Client: A tryptophan sits beside a cluster of acidic residues at this site on ribonuclease VapC. The target sequence is: MRFVDANVFIYVLVGSPREDYETARRILRRIEGGEEAITSTAILQEVIDWLEYNGRRREVGDFLKAVNSYLTLRKASPTWEDMLSALDRMEEADLDYVDALTLQIMAREGVEEIYSNDRDFDRVPGVRRIWR

My starting antibody Fv is: VH: QVQLQQSDAELVKPGASVKISCKASGYILPRDRIHWVKQKPEQGLEWIGYINPNSGRTKYNEKFKGKATLTADKSSSTAYMQLNSLTSEDSAVYFCKMNHDDYWGQGTTLTVSS VL: DIVMTQSQKFMSTSLGNRVSVTCKASQNIGSNLAWFQQKPGQSPKTLIYSASTRASGVPDRFTGSGSGTDFTLTINNVQSEDLAEYFCQQYANRSWTFGGGTKLEIK

Folding the sequences together gives this model.
Amino acid sequence: MRFVDANVFIYVLVGSPREDYETARRILRRIEGGEEAITSTAILQEVIDWLEYNGRRREVGDFLKAVNSYLTLRKASPTWEDMLSALDRMEEADLDYVDALTLQIMAREGVEEIYSNDRDFDRVPGVRRIWR
Amino acid sequence: QVQLQQSDAELVKPGASVKISCKASGYILPRDRIHWVKQKPEQGLEWIGYINPNSGRTKYNEKFKGKATLTADKSSSTAYMQLNSLTSEDSAVYFCKMNHDDYWGQGTTLTVSS
Amino acid sequence: DIVMTQSQKFMSTSLGNRVSVTCKASQNIGSNLAWFQQKPGQSPKTLIYSASTRASGVPDRFTGSGSGTDFTLTINNVQSEDLAEYFCQQYANRSWTFGGGTKLEIK
């Protein structure tokens, strides 16, 4: 099972650059086809914030409906304990807080692989970044 | 493809300041960083620092603290690098690059001439 | 800082030959290494990232290998358009450092 990072959703929403869009689209099609995957409500919030910031607020409802339609995509919510524990992870691999929180949720859920174009995850021992 | 367009070459006098721009032609993702790199012909490449245009968060190479100031305008998808107290050692080509992009900006040549 | 060393400043070869450009990190960086090509008068272009993954559009004749501290860019079947300088870069943290570069000359 693999965690789905925000950039997977965003590349599909943007449609560019072409290669990143095509990669992200293939990832989501595998999940639509029944691949078990997980994301977090923090990641989905980041996508929503990005839509609003870019003048695309009217698409938020449709985005959430699309995510809800992925039957094999689980949505984990951060706990307060996750938020506190993520601080230790920020320094471990020189990560932004959102990345560190993602790693904490992945650890709690027993997930070792992440769909992401963010090469920062390549610095994390025990985590395998997938961009294909 | 995200393209980075940098401002034109500059010819300036010692002691002046200059502000170089780097405009992204596409969307900037929430955790994207724009990095700045200095290149002198025989000294290779030096990392100056980065900015996340969304948060304004920066990190600098210690060598360039006080020399370079990185800013960004989210609404125009533009990052800026200001170089202060210019000397001949600041004459170089300056590049910007997205952290995940495989292409660099076209470069901005700065000439500091006495 | 993580020091990146390219001991070969210049290399000369003929069309069709194979060349290897080396890069050494001062500490273990895993596979967090990129190679890029800079042709005269142009911006750098990424050839390889993650030590061995070719960037999009990069010919198969470019291959990257190594991990930890020792890395190699191999150019098979050298073409005239490969006249360039080749740099390694570590991104094991967000404070990038670069090798000194290797200029490839084609006879």

Consultant: Every structure and outcome here is computed rather than measured, with each effect resting on how a structure prediction model rates the interface. Numbering is sequential along each chain. H: and L: mark the antibody's heavy and light chains, and target residues, like that Trp50, have no prefix.

Client: What does H:Pro30→Trp do in CDR-H1?

Consultant: It comes out far behind in the prediction. The proline nestles against Ile10, Glu46 and Trp50, whereas the variant cannot be placed reliably on the target. The indole is probably too bulky, or the loop may need proline's rigidity.

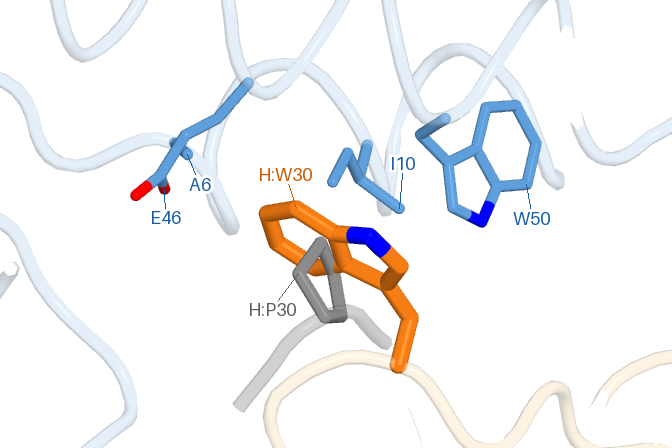
H:Pro30→Trp near Ile10, Glu46 and Trp50, with the old side chain gray, the new one orange and target residues blue. Here and below, any dashes link polar atoms that lie close in one sampled model; a bond that most other predictions lack is treated as absent in the text.

Client: How about H:Arg31→Leu + H:Arg33→Asn + L:Ser56→Lys?

Consultant: That is computed to be strongly unfavorable. Originally, H:Arg31 forms salt bridges with Asp5, Glu46, Asp99 and Asp118, H:Arg33 pairs with Asp120, and L:Ser56 hydrogen-bonds to Glu19. The variant has no dependable pose. Removing positive charges from this acidic patch is a likely cause, though the edits cannot be separated.

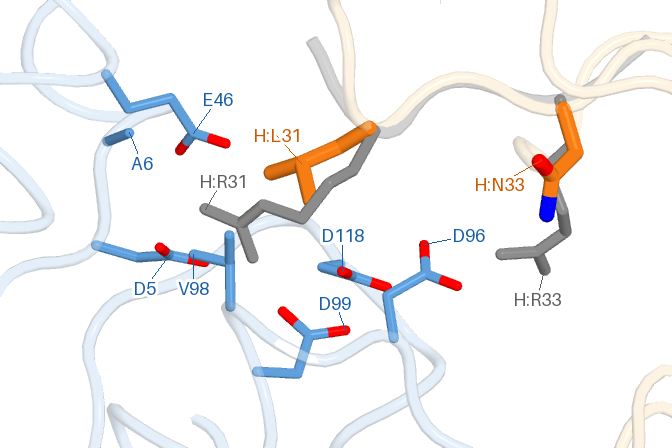
H:Arg31→Leu + H:Arg33→Asn laid onto the earlier pose, near Asp5, Glu46, Asp99 and Asp118.

Client: And H:Asp101→Gly + L:Asn32→Val + L:Ser56→Tyr?

Consultant: The modelled interface improves, making this the running best. In CDR-H3, an aspartate with no steady contact becomes a glycine that grazes Asn117. L:Val32 in CDR-L1 keeps the packing against Arg123 and adds Asp122. L:Tyr56 in CDR-L2 rests against the serine's former partner, Glu19, and hydrogen-bonds to Glu22. Any of these could contribute.

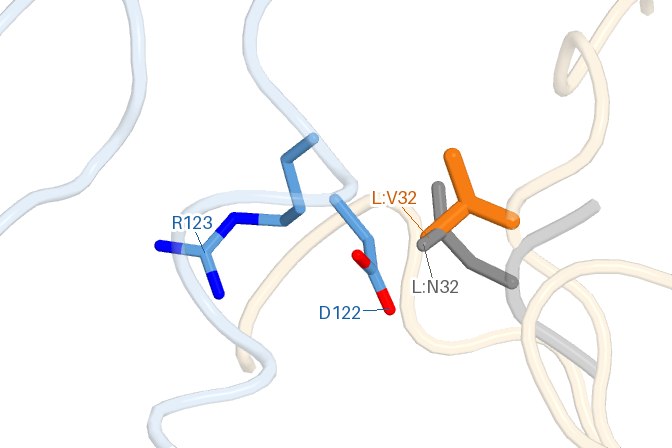
L:Asn32→Val beside Asp122 and Arg123.

Client: What about H:Arg33→Lys in CDR-H1?

Consultant: It is predicted to stabilize the complex and joins the running best. Lysine keeps the arginine's salt bridges to Asp96 and Asp120 but is no longer close to the target's Arg123. Less repulsion between positive charges may explain the gain.

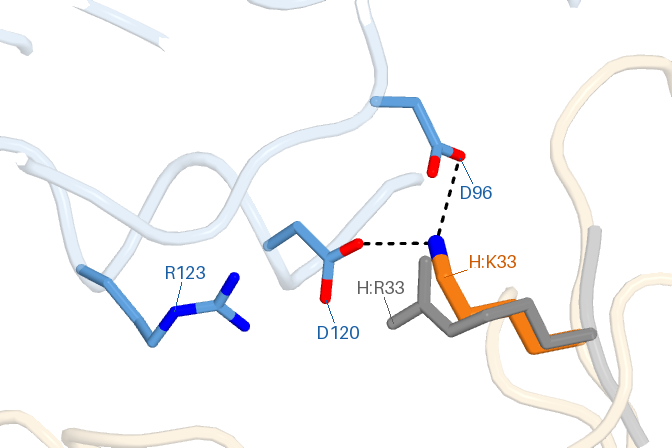
H:Arg33→Lys among Asp96, Asp120 and Arg123.

Client: How does L:Ser50→Tyr fare in CDR-L2?

Consultant: It is predicted to be harmless, with no clear gain, so the serine stays. A hydrogen bond to Asp122 gives way to packing against Asp122 and Arg128, apparently an even trade.

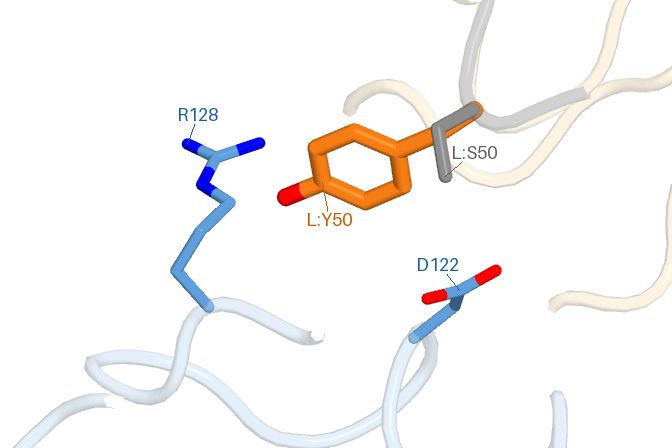
L:Ser50→Tyr beside Asp122 and Arg128.

Client: What happens with H:Tyr27→Lys + H:Pro30→Thr + L:Arg94→Gly?

Consultant: The modelled interface deteriorates sharply. H:Tyr27 lies against Val14 and Trp50 and hydrogen-bonds to the Ser16 backbone, while lysine only brushes Asn54. Threonine holds none of the proline's contacts, and glycine in CDR-L3 gives up a salt bridge to Asp94. Lost packing around Trp50 plausibly contributes.

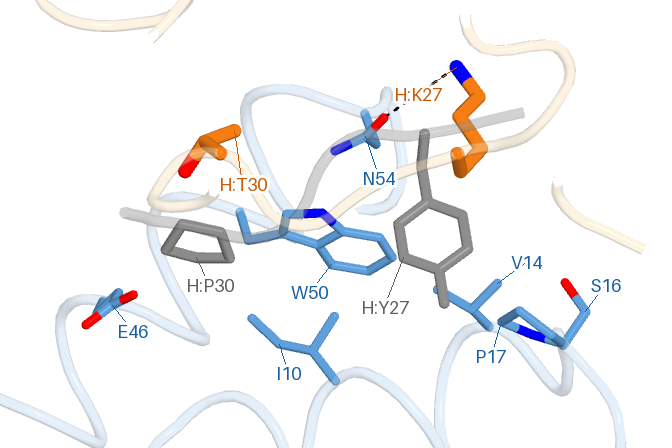
H:Tyr27→Lys + H:Pro30→Thr near Ile10, Val14, Trp50 and Asn54.

Client: And H:Leu29→Arg in CDR-H1?

Consultant: That is predicted to be very harmful. Leucine fits against Asn7, Ile10 and Tyr11. Arginine loses Tyr11, and neighboring H:Pro30 loses Ile10 and Glu46. A long, charged side chain seems to unsettle the loop on this largely nonpolar patch.

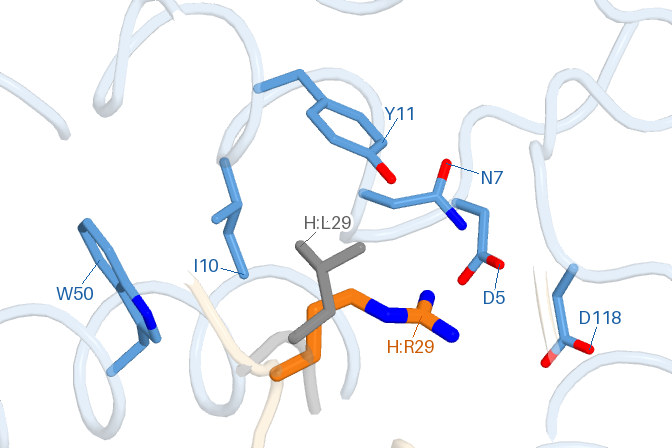
H:Leu29→Arg near Asn7, Ile10 and Tyr11.

Client: What about H:Tyr27→Ser + H:Pro30→Arg + H:Arg31→Ile?

Consultant: The variant comes out far behind the running best in the prediction. Serine still touches Trp50 and hydrogen-bonds to Asn54, but loses Val14. H:Arg30 lies against Tyr53 instead of the proline's partners, and H:Ile31 meets Ile10 with no salt bridges. An arginine one position earlier apparently cannot stand in at the acidic cluster, at least in this combination.

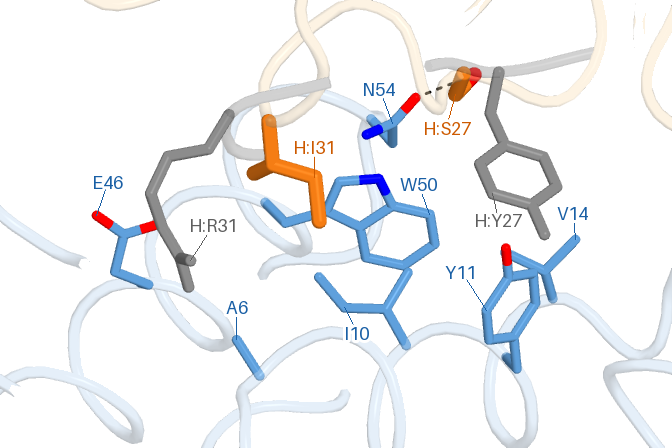
H:Arg31→Ile + H:Tyr27→Ser near Ile10, Glu46, Trp50 and Asn54.

Client: How does H:His100→Pro + L:Asn93→Thr + L:Ser95→His do?

Consultant: It is computed to be unfavorable. Proline in CDR-H3 touches Asn117 and Asp118 as histidine does. In CDR-L3, L:Thr93 still only skims Arg123, and L:His95, like the serine, has no lasting contact. These contacts do not explain the decline, although elsewhere H:Tyr27 loses its hydrogen bond to Ser16.

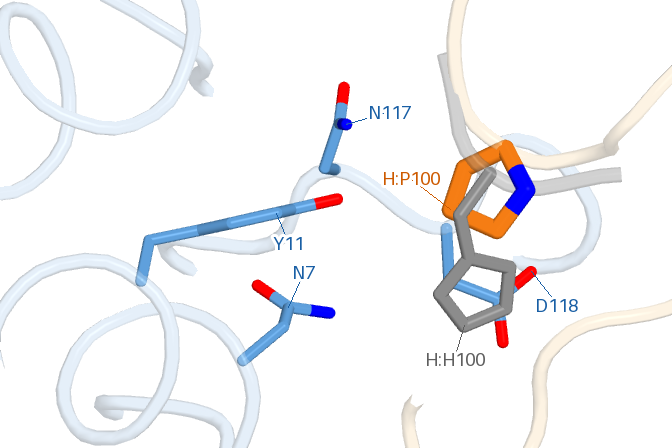
H:His100→Pro near Asn117 and Asp118.

Client: And the framework edit L:Tyr49→Glu?

Consultant: It comes out about level in the prediction and is not kept. Packing against Arg129 becomes a salt bridge with the same residue. The cost of drawing charges out of water may offset their attraction.

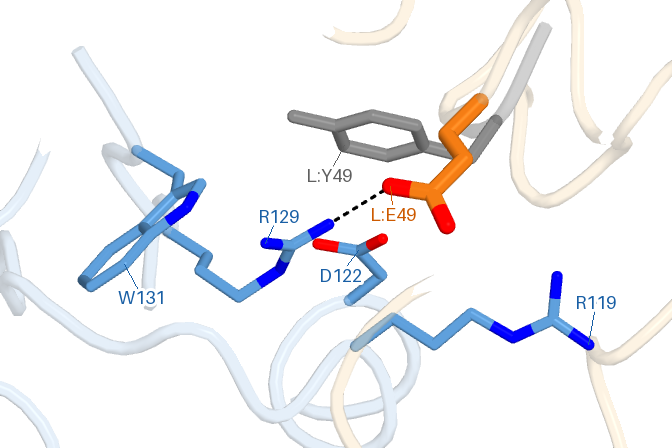
L:Tyr49→Glu near Arg119, Asp122 and Arg129.

Client: What does H:Pro30→Asn + H:Lys33→Tyr + L:Ala92→Glu do?

Consultant: It is predicted to destabilize the complex severely. No trustworthy pose emerges, so the new contacts are unknown. The edits remove the proline beside Trp50 and the lysine that bridges Asp96 and Asp120, and either loss could matter. L:Ala92 makes only glancing contact with Arg123 beforehand.

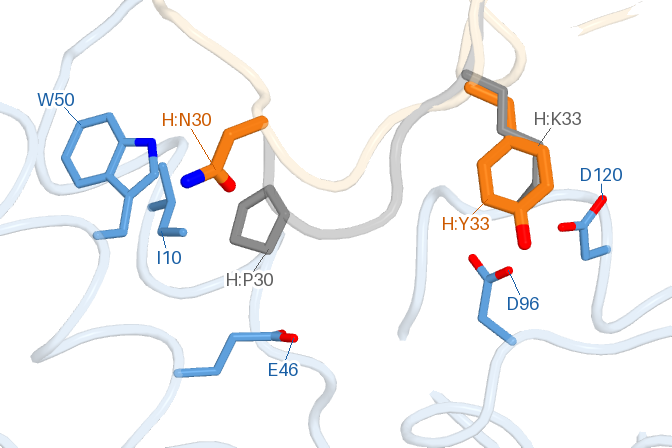
H:Pro30→Asn + H:Lys33→Tyr laid onto the earlier pose, near Trp50, Asp96 and Asp120.

Client: How about H:Leu29→Lys?

Consultant: The modelled interface deteriorates greatly. Lysine keeps Asn7, Ile10 and Tyr11 and even hydrogen-bonds to Tyr11, but H:Tyr27 loses its bond to Ser16, as it does with H:Arg29. Together, the two variants suggest that this spot tolerates positive charge poorly, even when the contacts survive.

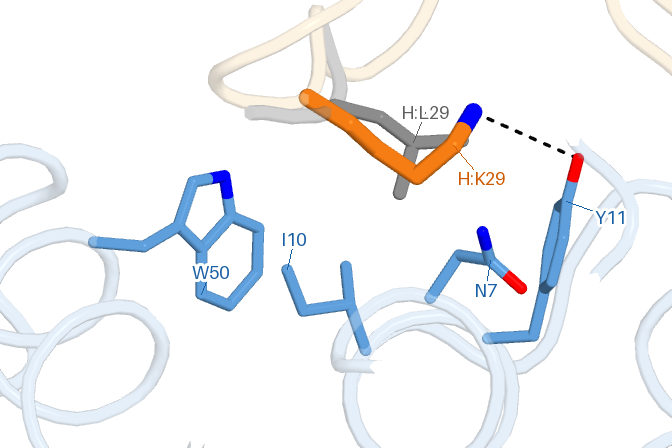
H:Leu29→Lys near Asn7, Ile10 and Tyr11.

Client: And H:Ile28→Phe in CDR-H1?

Consultant: It is computed to be roughly neutral, and isoleucine stays. Both residues hydrogen-bond to Trp50 through their own backbone, which probably explains why the side chain swap matters little.

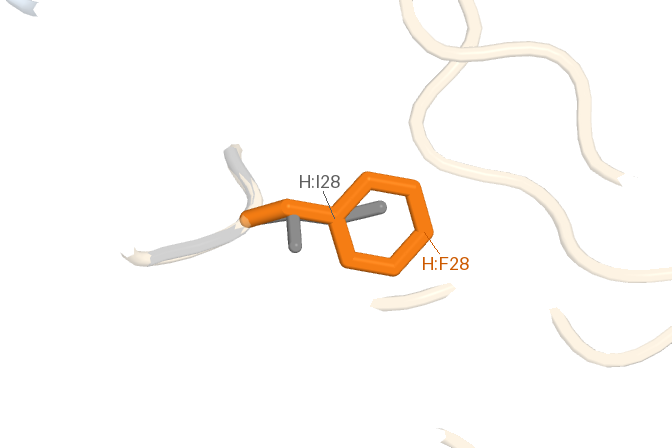
H:Ile28→Phe, with no target residue near enough to be drawn.

Client: What about H:His100→Ile + L:Ser50→Tyr + L:Arg94→Val?

Consultant: This comes out ahead in the prediction and becomes the running best. Isoleucine keeps the packing against Asn117 and Asp118. Tyrosine again trades a hydrogen bond for packing against Asp122 and Arg128, and valine touches Asp94 without the arginine's salt bridge. Elsewhere, H:Asn52 and H:Asn99 gain hydrogen bonds to Asp96 and Asp120 respectively, while H:Lys33 loses Asp96 and comes close to Arg123. Since the tyrosine alone is neutral, the gain probably involves the other edits or the combination.

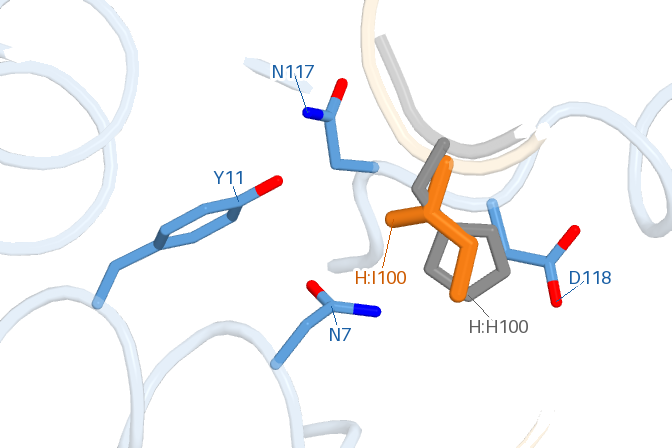
H:His100→Ile near Asn117 and Asp118.

Client: Which design is best overall?

Consultant: That variant, which comes out far ahead of the start in the prediction and has a confidently modelled interface. It carries H:Arg33→Lys + H:His100→Ile + H:Asp101→Gly + L:Asn32→Val + L:Ser50→Tyr + L:Ser56→Tyr + L:Arg94→Val. Its sequence is: VH: QVQLQQSDAELVKPGASVKISCKASGYILPRDKIHWVKQKPEQGLEWIGYINPNSGRTKYNEKFKGKATLTADKSSSTAYMQLNSLTSEDSAVYFCKMNIGDYWGQGTTLTVSS VL: DIVMTQSQKFMSTSLGNRVSVTCKASQNIGSVLAWFQQKPGQSPKTLIYYASTRAYGVPDRFTGSGSGTDFTLTINNVQSEDLAEYFCQQYANVSWTFGGGTKLEIK

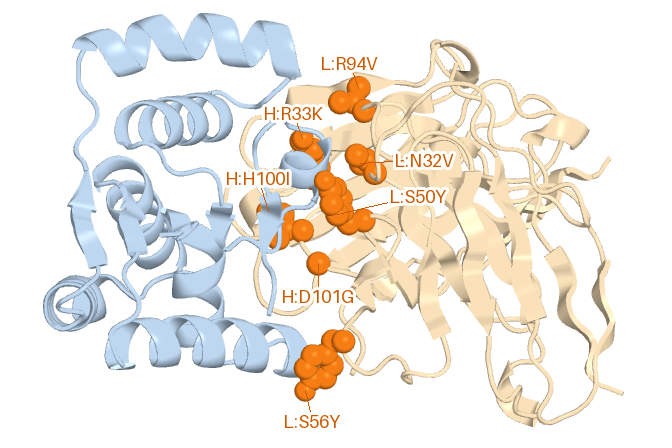
The whole final complex, with the target pale blue, the binder pale orange and side chains that differ from the start as orange spheres.

Client: So what does this target want from a binder?

Consultant: The predictions favor an interface built around CDR-H1, with aromatic H:Tyr27, nonpolar H:Leu29 and compact H:Pro30 covering Ile10, Tyr11, Val14 and Trp50. Next to them, they favor H:Arg31 reaching Asp5, Glu46 and Asp99, and H:Lys33 over arginine facing Asp120. The evidence for H:Tyr27 and H:Arg31 comes only from contacts and combined edits.

Around that core, they favor uncharged residues, though only as groups: H:Gly101, L:Val32 and L:Tyr56, then H:Ile100, L:Tyr50 and L:Val94. They argue against putting positive charge in place of H:Leu29, replacing H:Pro30, or stripping the loop of its basic residues. An added salt bridge or larger ring at the periphery need not bring any predicted gain.